Designing a minibinder against a ProQ/FINO family protein from Brucellaceae

The target sequence: MNINSTIVSKPPVATEKDLRRCKAIESLLVQPLGVLPTEIGDPIRPVTIGFFQQVSPLLKPDASVTALRRAIGAYVHSKRYYLSCSQTDAMRHDLDGNPFEPVSETDRLNAEERLSASGQQTNIVPTSSIAPSPVSEAQSKRDLIRAALLGKSRS

The starting binder, 82 residues long: NYEEFKKEAEEIIRKFAKKNKKKFPGVTEEFVEGMFLWYKERTMGFDEVANVTAEELLKDMEENAEELFEEYIEYLEEMAGQ

Predicted complex (target, then binder):
Amino acid sequence: MNINSTIVSKPPVATEKDLRRCKAIESLLVQPLGVLPTEIGDPIRPVTIGFFQQVSPLLKPDASVTALRRAIGAYVHSKRYYLSCSQTDAMRHDLDGNPFEPVSETDRLNAEERLSASGQQTNIVPTSSIAPSPVSEAQSKRDLIRAALLGKSRS
Amino acid sequence: NYEEFKKEAEEIIRKFAKKNKKKFPGVTEEFVEGMFLWYKERTMGFDEVANVTAEELLKDMEENAEELFEEYIEYLEEMAGQ
């Protein structure tokens, strides 16, 4: 079996929605970021922890910090971004797009949980607020209650 | 404080939903709570040290309500496999 032909381990590529999110980020900055896709088909790469802190010095003088937070949040919580973090051997990249450290197993598993919930309506408890609850197993509040959020009883 | 922020944020969501019922029908209280929690996560949950004020977030919600509604609904559809 030819594992180097298995594209599954490569980062997912950007769609039009992903590009809109990235352009929203870059429109607030004095310069583009090498880590962000610019064309459909460009790879989506996990970014460094503390990405906001590294990007915020590049904010245009008249741009809103809150707008930047929202734009970054939209990108790093998007479906294809989670997919990029969920890959085995996924790497975080610096602002120039160079890989420098692996995505932690915790973050990879969290991304997988967000993706596996995609066929279920699960936005109320763990998407929000709280650090993962102690009921961590399949009952992790995030996903099991999402599952059991079926149980959000209404959505 | 958190309770006051939650109350005000949910009210912004409710008011927008009522004004735009033709475009966004079927907004329940569960939708309102879900949207608040989703918004909180995406503005505060990626920062290990969040230093954004509630006033800044409430203003952002008021100014961008329609876009946020569209994004939240798209998020729900993506999560449901639509």

The site is largely helical and rich in basic residues. From the binder's helix 2, Glu41 lies against target His77 and pairs with target Arg114, while Arg42 rests on target Ala74. In the loop that follows, Phe46 covers target Phe52, Arg69 and Gly73. Helix 3 gathers Asp60, Asn64, Glu67 and Leu68 around target Arg70, and further along reaches target Lys17 and Ser118.

Nothing here is measured: the structures and the effects on binding are computed, and are presumably sensible guesses. Each step makes one or two substitutions in the best binder so far, called the parent, and is compared with it.

1. Arg42 to His changes the helix 2 residue resting on target Ala74. The calculation favors it, and it becomes the parent. The histidine lies against target Gly73 and His77, and the binder shifts so that its Glu78 hydrogen bonds to the backbone of target Lys79, though it also nears the like charge of target Asp18. A compact ring probably fits over the glycine better than a long, positive side chain.

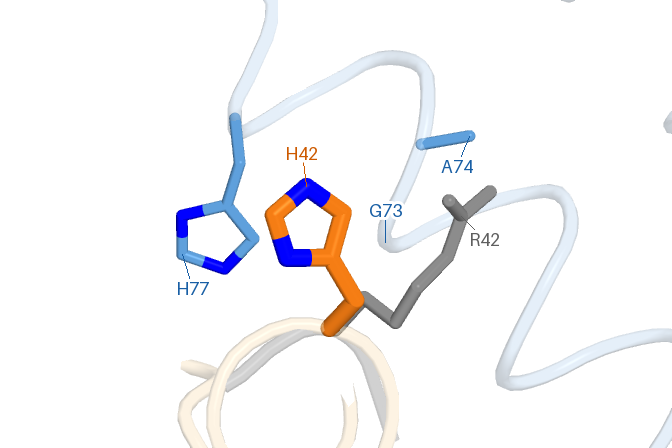
Arg42 to His, with the old binder laid onto the new pose, showing the old side chain in gray, the new in orange, and target Gly73, Ala74 and His77 in blue. Here and below, any dashes link polar atoms that lie close in one sampled model; the description keeps to bonds found in a majority of the models.

2. Ala50 to Ser alters a loop residue grazing target Arg69, and Ala80 to Tyr a helix 3 residue with no steady contact. The modelled interaction gets stronger, so both are kept. Ser50 hydrogen bonds to target Arg69, while Tyr80 meets target Ala117, Ser118, Ala138 and Lys141 and makes a backbone hydrogen bond to target Arg142. Either the polar bonds or the newly covered surface could be responsible.

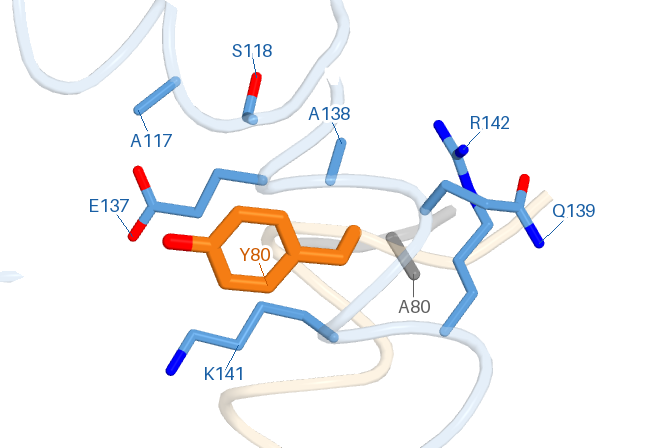
Ala80 to Tyr, with target residues including Ala117, Ser118, Lys141 and Arg142.

3. Asn64 to Trp and Glu78 to Thr are both in helix 3. Asn64 only brushes target Arg70, whereas Glu78 forms a salt bridge with target Arg21 and bonds to the backbone of target Lys79. The pair is strongly disfavored by the calculation and is dropped. The binder can no longer be placed reliably, so there are no contacts to show whether added bulk or the lost acid is to blame.

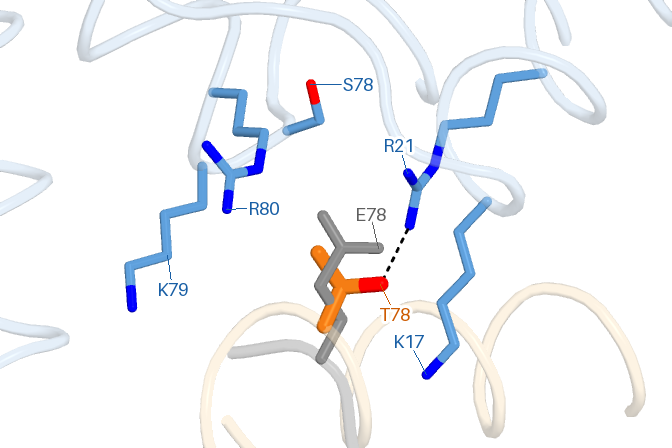
Glu78 to Thr, with target Lys17, Arg21, Ser78, Lys79 and Arg80.

4. Glu77 to Phe replaces a helix 3 residue lying on target Ile145, and Glu78 to Gln neutralizes the partner of target Arg21. This is expected to hurt, and the parent stays. Phe77 still touches target Ile145, and Gln78 keeps the bond to target Lys79, but the salt bridge becomes an ordinary hydrogen bond. As in step 3, the charge at 78 may matter, though neither step isolates it.

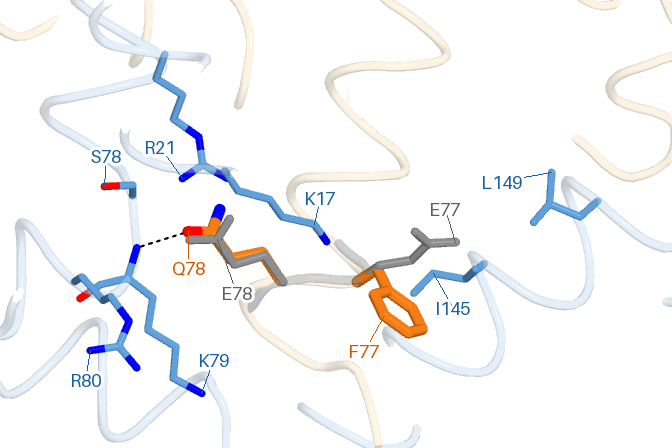
Glu78 to Gln and Glu77 to Phe, with target residues including Arg21, Lys79 and Ile145.

5. Glu41 to Phe and Glu71 to Tyr exchange acids for aromatics. Glu41 contacts target His77 and Arg114, and Glu71 in helix 3 pairs with target Arg70. The variant is far inferior by the score and is discarded. Each ring lies against the same partners, but both salt bridges are gone, suggesting that these arginines are better served by an opposite charge.

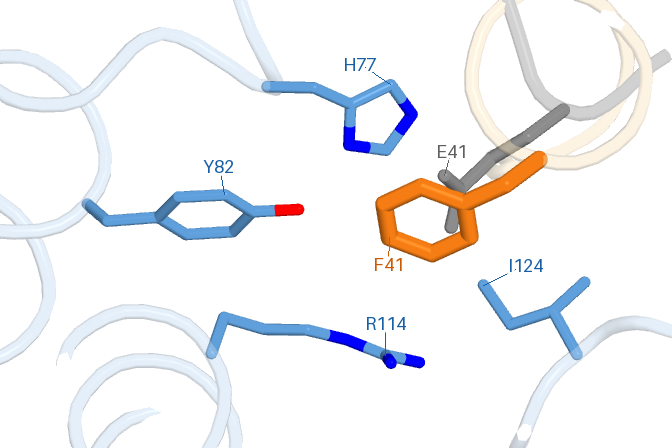
Glu41 to Phe, with target His77, Tyr82, Arg114 and Ile124.

6. His42 to Tyr enlarges the ring over target Gly73 and His77, and Asp47 to Asn neutralizes a loop residue paired with target Arg69. Together they are predicted to destabilize the complex greatly, and neither is kept. Tyr42 adds contact with target Ala74, but Asn47 holds nothing steadily, and binder Glu67 and Glu71 lose their bridges to target Arg70. Lost charge pairing is a plausible cause.

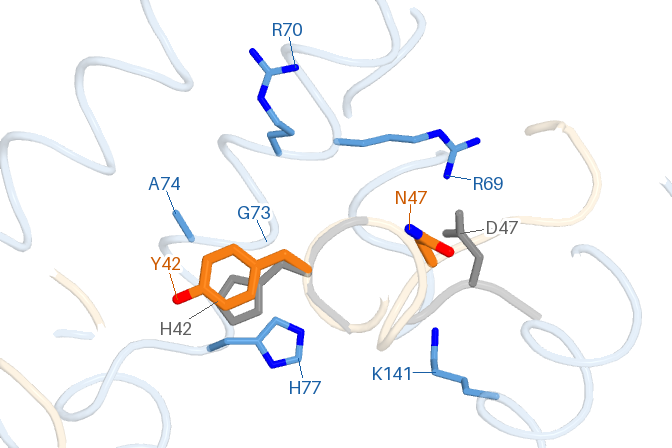
His42 to Tyr and Asp47 to Asn, old binder overlaid on the new pose, with target residues including Arg69, Gly73 and His77.

7. Phe31 to Asp, in helix 2, replaces a contact with target Ala148, and Leu76 to Val, in helix 3, shortens one with target Lys141 and Ile145. The modelled interaction gets weaker, leaving the parent in place. Asp31 ends up against target Ile145, while Val76 only skims target Ile145 and Arg146. This nonpolar patch probably suits neither a carboxylate nor a shorter reach.

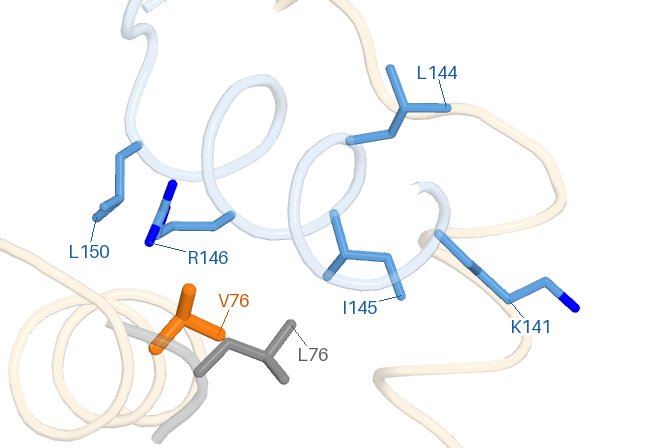
Leu76 to Val, with target residues including Lys141, Ile145 and Arg146.

8. Asn51 to Tyr changes a loop residue at the edge of target Arg69, and Glu77 to His one touching target Ile145. The calculation disfavors the pair, which is set aside. Tyr51 remains marginal, His77 has no steady partner, and the shifted binder loses contact with target Ala148, Leu149 and Gly151. Loosening along that stretch may explain the result.

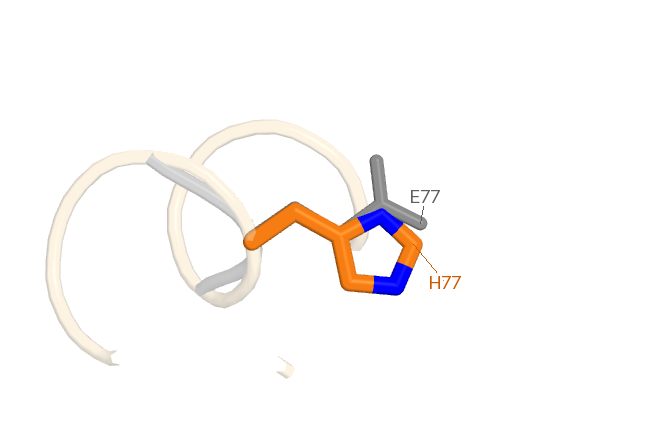
Glu77 to His, old binder overlaid on the new pose, with no target residue near enough to draw.

9. Phe31 to Trp enlarges the ring on target Ala148, and Leu68 to Ile reshapes a side chain against target Arg70. They are predicted to stabilize the complex, and both enter the parent. Trp31 meets target Leu144, and Ile68 stays on target Arg70. Some packing is lost elsewhere, but hydrogen bonds form from the backbone of binder Thr43 to target Arg69 and from binder Asp60 to target Thr66. The benefit may come from this reseating.

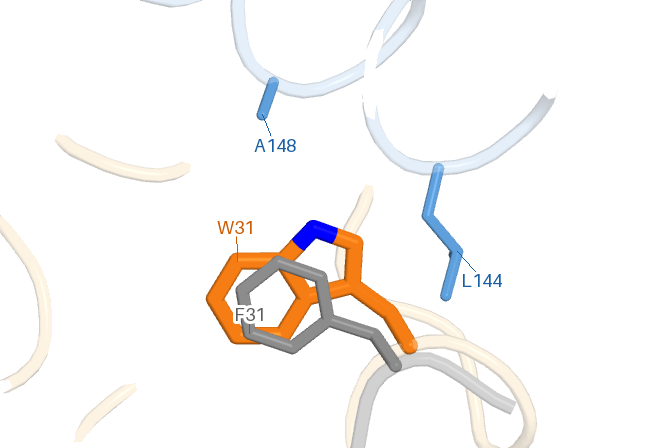
Phe31 to Trp, with target Leu144 and Ala148.

10. Lys23 to Arg alters a helix 1 residue without a steady contact, and Tyr80 to Ala removes the ring now on target Ser118. The result is inferior by the score and is not retained. Arg23 just grazes target Ala148 and Leu149, as Ala80 does target Ser118 and Gln121. This fits step 2 in suggesting that bulk at 80 is useful.

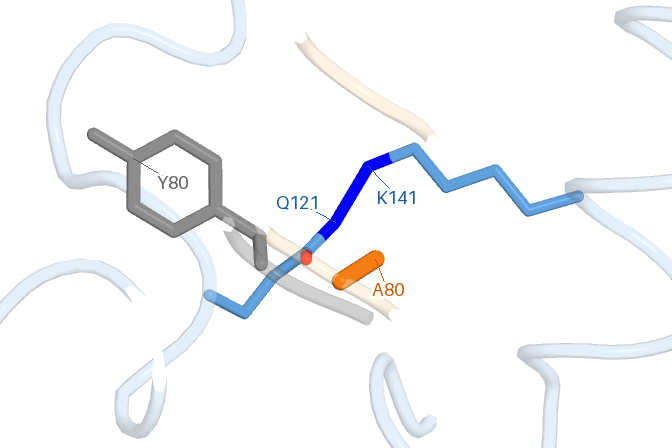
Tyr80 to Ala, old binder overlaid on the new pose, with target Gln121 and Lys141.

11. Lys22 to Gln, at a helix 1 position with no steady partner, comes with Asp60 to Tyr. Asp60 hydrogen bonds to target Thr66 and pairs with target Arg70. The modelled interaction gets much weaker, so the parent stands. Gln22 makes no lasting contact, and Tyr60 spreads over target Ser64, Thr66, Ala67 and Arg70 without either polar link. Broader contact apparently cannot replace the aspartate's chemistry.

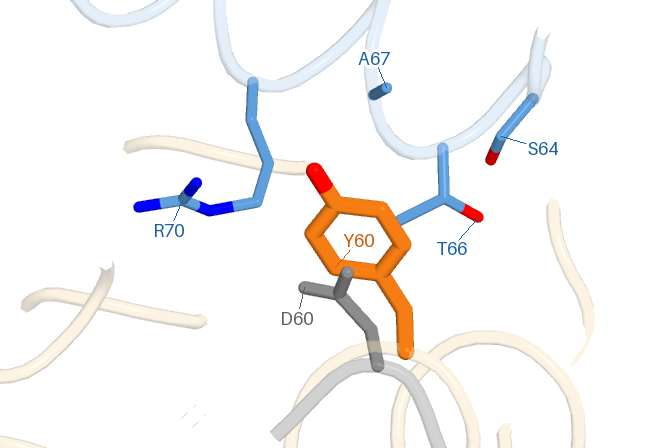
Asp60 to Tyr, with target Ser64, Thr66, Ala67 and Arg70.

12. His42 to Arg restores the starting residue where histidine now touches target Gly73 and His77 and bonds to the glycine's backbone. This is expected to hurt badly, and histidine stays. Arg42 returns to target Ala74, and as the binder moves, its Asp47 loses target Gln53 and Arg69 and its Glu78 loses the bond to target Lys79. This lone substitution, like step 1, suggests that His42 helps seat the wider interface.

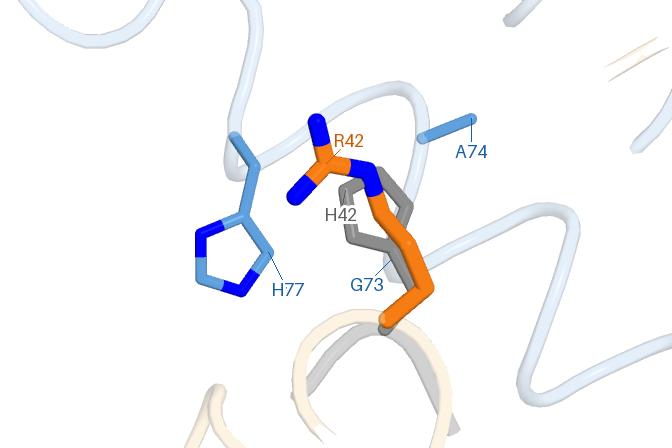
His42 to Arg, with target Gly73, Ala74 and His77.

13. Met79 to Ala trims a helix 3 side chain lying on target Lys79 and Tyr82, and Gln82 to Val changes the binder's terminal residue, which brushes target Arg146. The pair is predicted to destabilize the complex and is dropped. Val82 gains target Arg142 and Ile145, but Ala79 hardly reaches the target, and binder Glu78 and Tyr80 lose contacts too. Methionine may anchor this end of the helix.

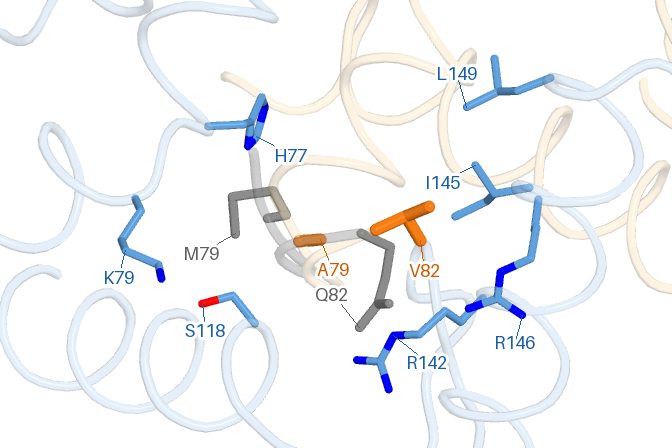
Met79 to Ala and Gln82 to Val, with target residues including Lys79, Ser118, Arg142 and Ile145.

14. Ser50 to Glu and Glu71 to Tyr change residues that now only skim target Arg69 and Arg70, respectively. The calculation strongly disfavors them, and the parent is unchanged. Glu50 finds no steady partner, Tyr71 lies on target Arg70 and Ala74, and binder Asp47 loses its bond to target Gln53. Tyr71 also appears in step 5 and may disturb the pose, but the contacts do little to explain so large an effect.

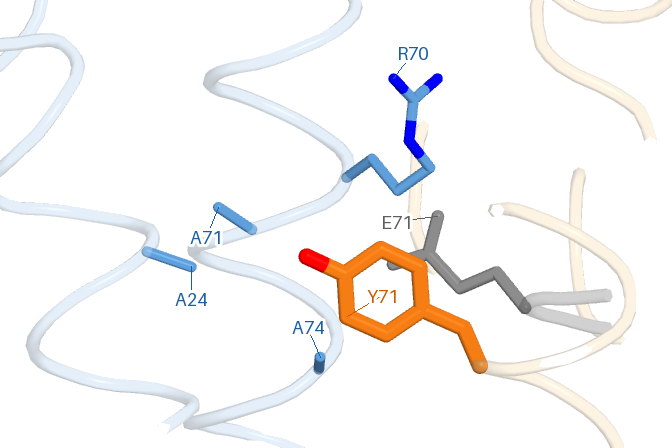
Glu71 to Tyr, with target Ala24, Arg70, Ala71 and Ala74.

15. Asn51 to Tyr, at the fringe of target Arg69, is combined with Ile68 to Val, against target Arg70. By the score this is far inferior, and it is discarded. Val68 keeps its partner, and Tyr51 reaches target Phe52 and hydrogen bonds to target Gln53. However, binder Phe46 loses target Phe52 and Arg69, and binder Asp47 loses target Gln53, so the tyrosine seems to compete with its own loop neighbors here.

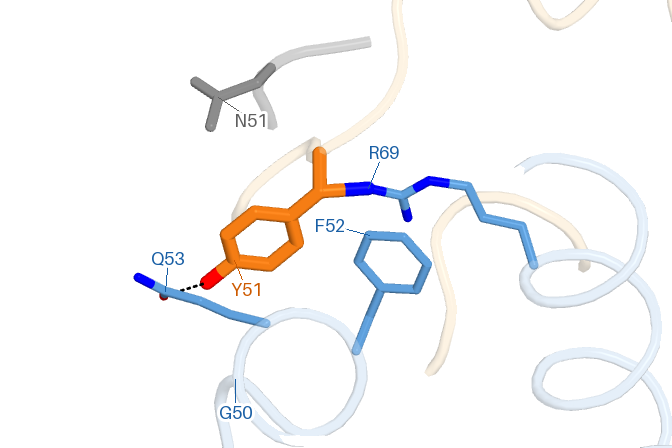
Asn51 to Tyr, with target Gly50, Phe52, Gln53 and Arg69.

16. Gly34 to Leu adds a side chain at a helix 2 position with no steady contact, and Phe46 to Gln replaces the ring on target Phe52, Arg69, Ile72 and Gly73. The pair is expected to help and is carried forward. Gln46 touches target Ile72 and bonds to the backbone of target Arg69, while Leu34 lies along target Arg146. Binder Glu30 and Glu33 gain salt bridges to target Arg142 and Arg146, and binder Leu37 meets target Leu149. Leucine may also steady the helix, but the two contributions cannot be separated.

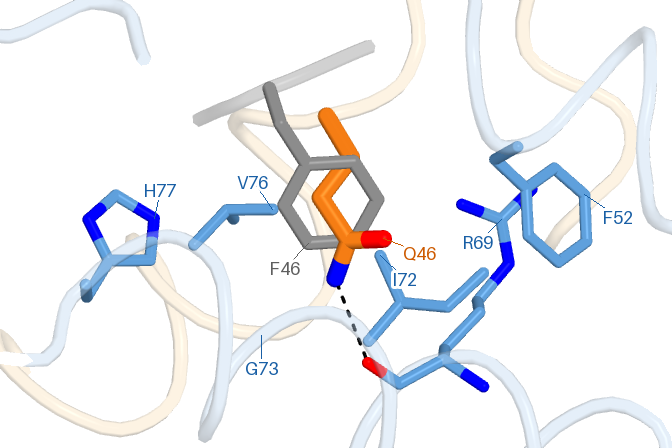
Phe46 to Gln, with target residues including Phe52, Arg69, Ile72 and Gly73.

17. Tyr39 to Gln, in helix 2, and Ile68 to Asp both change residues lying against target Arg70. The modelled interaction weakens sharply, and neither is kept. Asp68 forms a salt bridge with that arginine, but Gln39 loses contact, and the helix 2 bridges to target Arg142 and Arg146 disappear. The arginine probably needs nonpolar support as well as nearby acids.

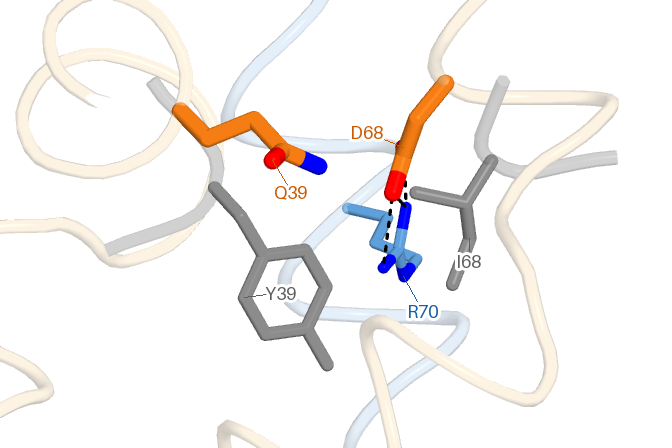
Ile68 to Asp and Tyr39 to Gln, with target Arg70.

18. Asn64 to Arg changes a residue grazing target Arg70, and Tyr80 to Gln one covering target Ala117, Ser118 and Ile145. A large destabilization is predicted, so the parent remains. Arg64 puts a positive charge beside target Arg70, Gln80 only brushes target Ser118 and Thr122, and binder Glu30 and Glu33 lose their bridges. Repulsion and lost packing could both contribute.

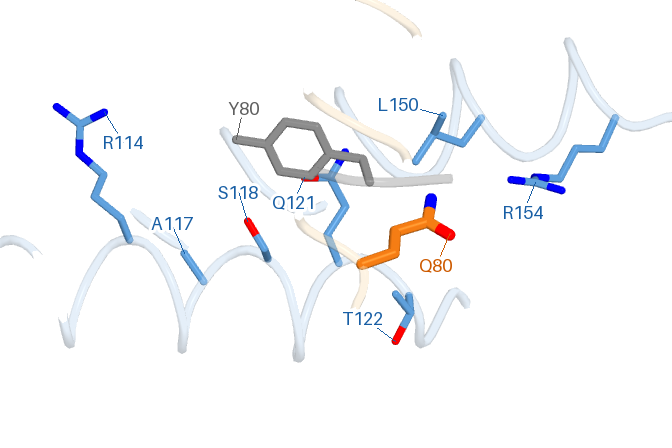
Tyr80 to Gln, with target residues including Ala117, Ser118 and Thr122.

The best design comes from step 16 and carries Phe31 to Trp, Gly34 to Leu, Arg42 to His, Phe46 to Gln, Ala50 to Ser, Leu68 to Ile and Ala80 to Tyr. It is far superior to the start by the score, and its interface is predicted with confidence.

Its sequence: NYEEFKKEAEEIIRKFAKKNKKKFPGVTEEWVELMFLWYKEHTMGQDEVSNVTAEELLKDMEENAEEIFEEYIEYLEEMYGQ

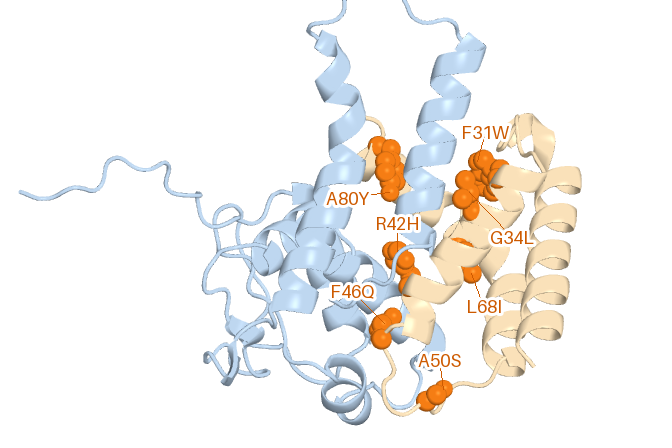
The whole final complex, with the target pale blue, the binder pale orange, and side chains that differ from the start as orange spheres.

Against this target, the predictions favor acids placed to meet its arginines: binder Asp60, Glu67 and Glu71 around target Arg70, Asp47 at target Arg69, Glu41 at target Arg114, Glu78 at target Arg21, and Glu30 and Glu33 at target Arg142 and Arg146. Between them, histidine at binder position 42 fits over target Gly73 and His77, and its advantage over arginine is the only preference tested alone.

The favored binder also supplies substantial packing: Tyr39 and Ile68 against target Arg70, Leu34, Leu37 and Leu76 along the target helix bearing Ile145 and Leu149, and Met79 and Tyr80 near target Ser118. A hydrogen-bonding glutamine is accommodated at loop position 46. With the caution that paired substitutions share the blame, the predictions argue against trading paired acids for amides or aromatics, shrinking the packing residues, crowding the loop, or adding positive charge beside target Arg70.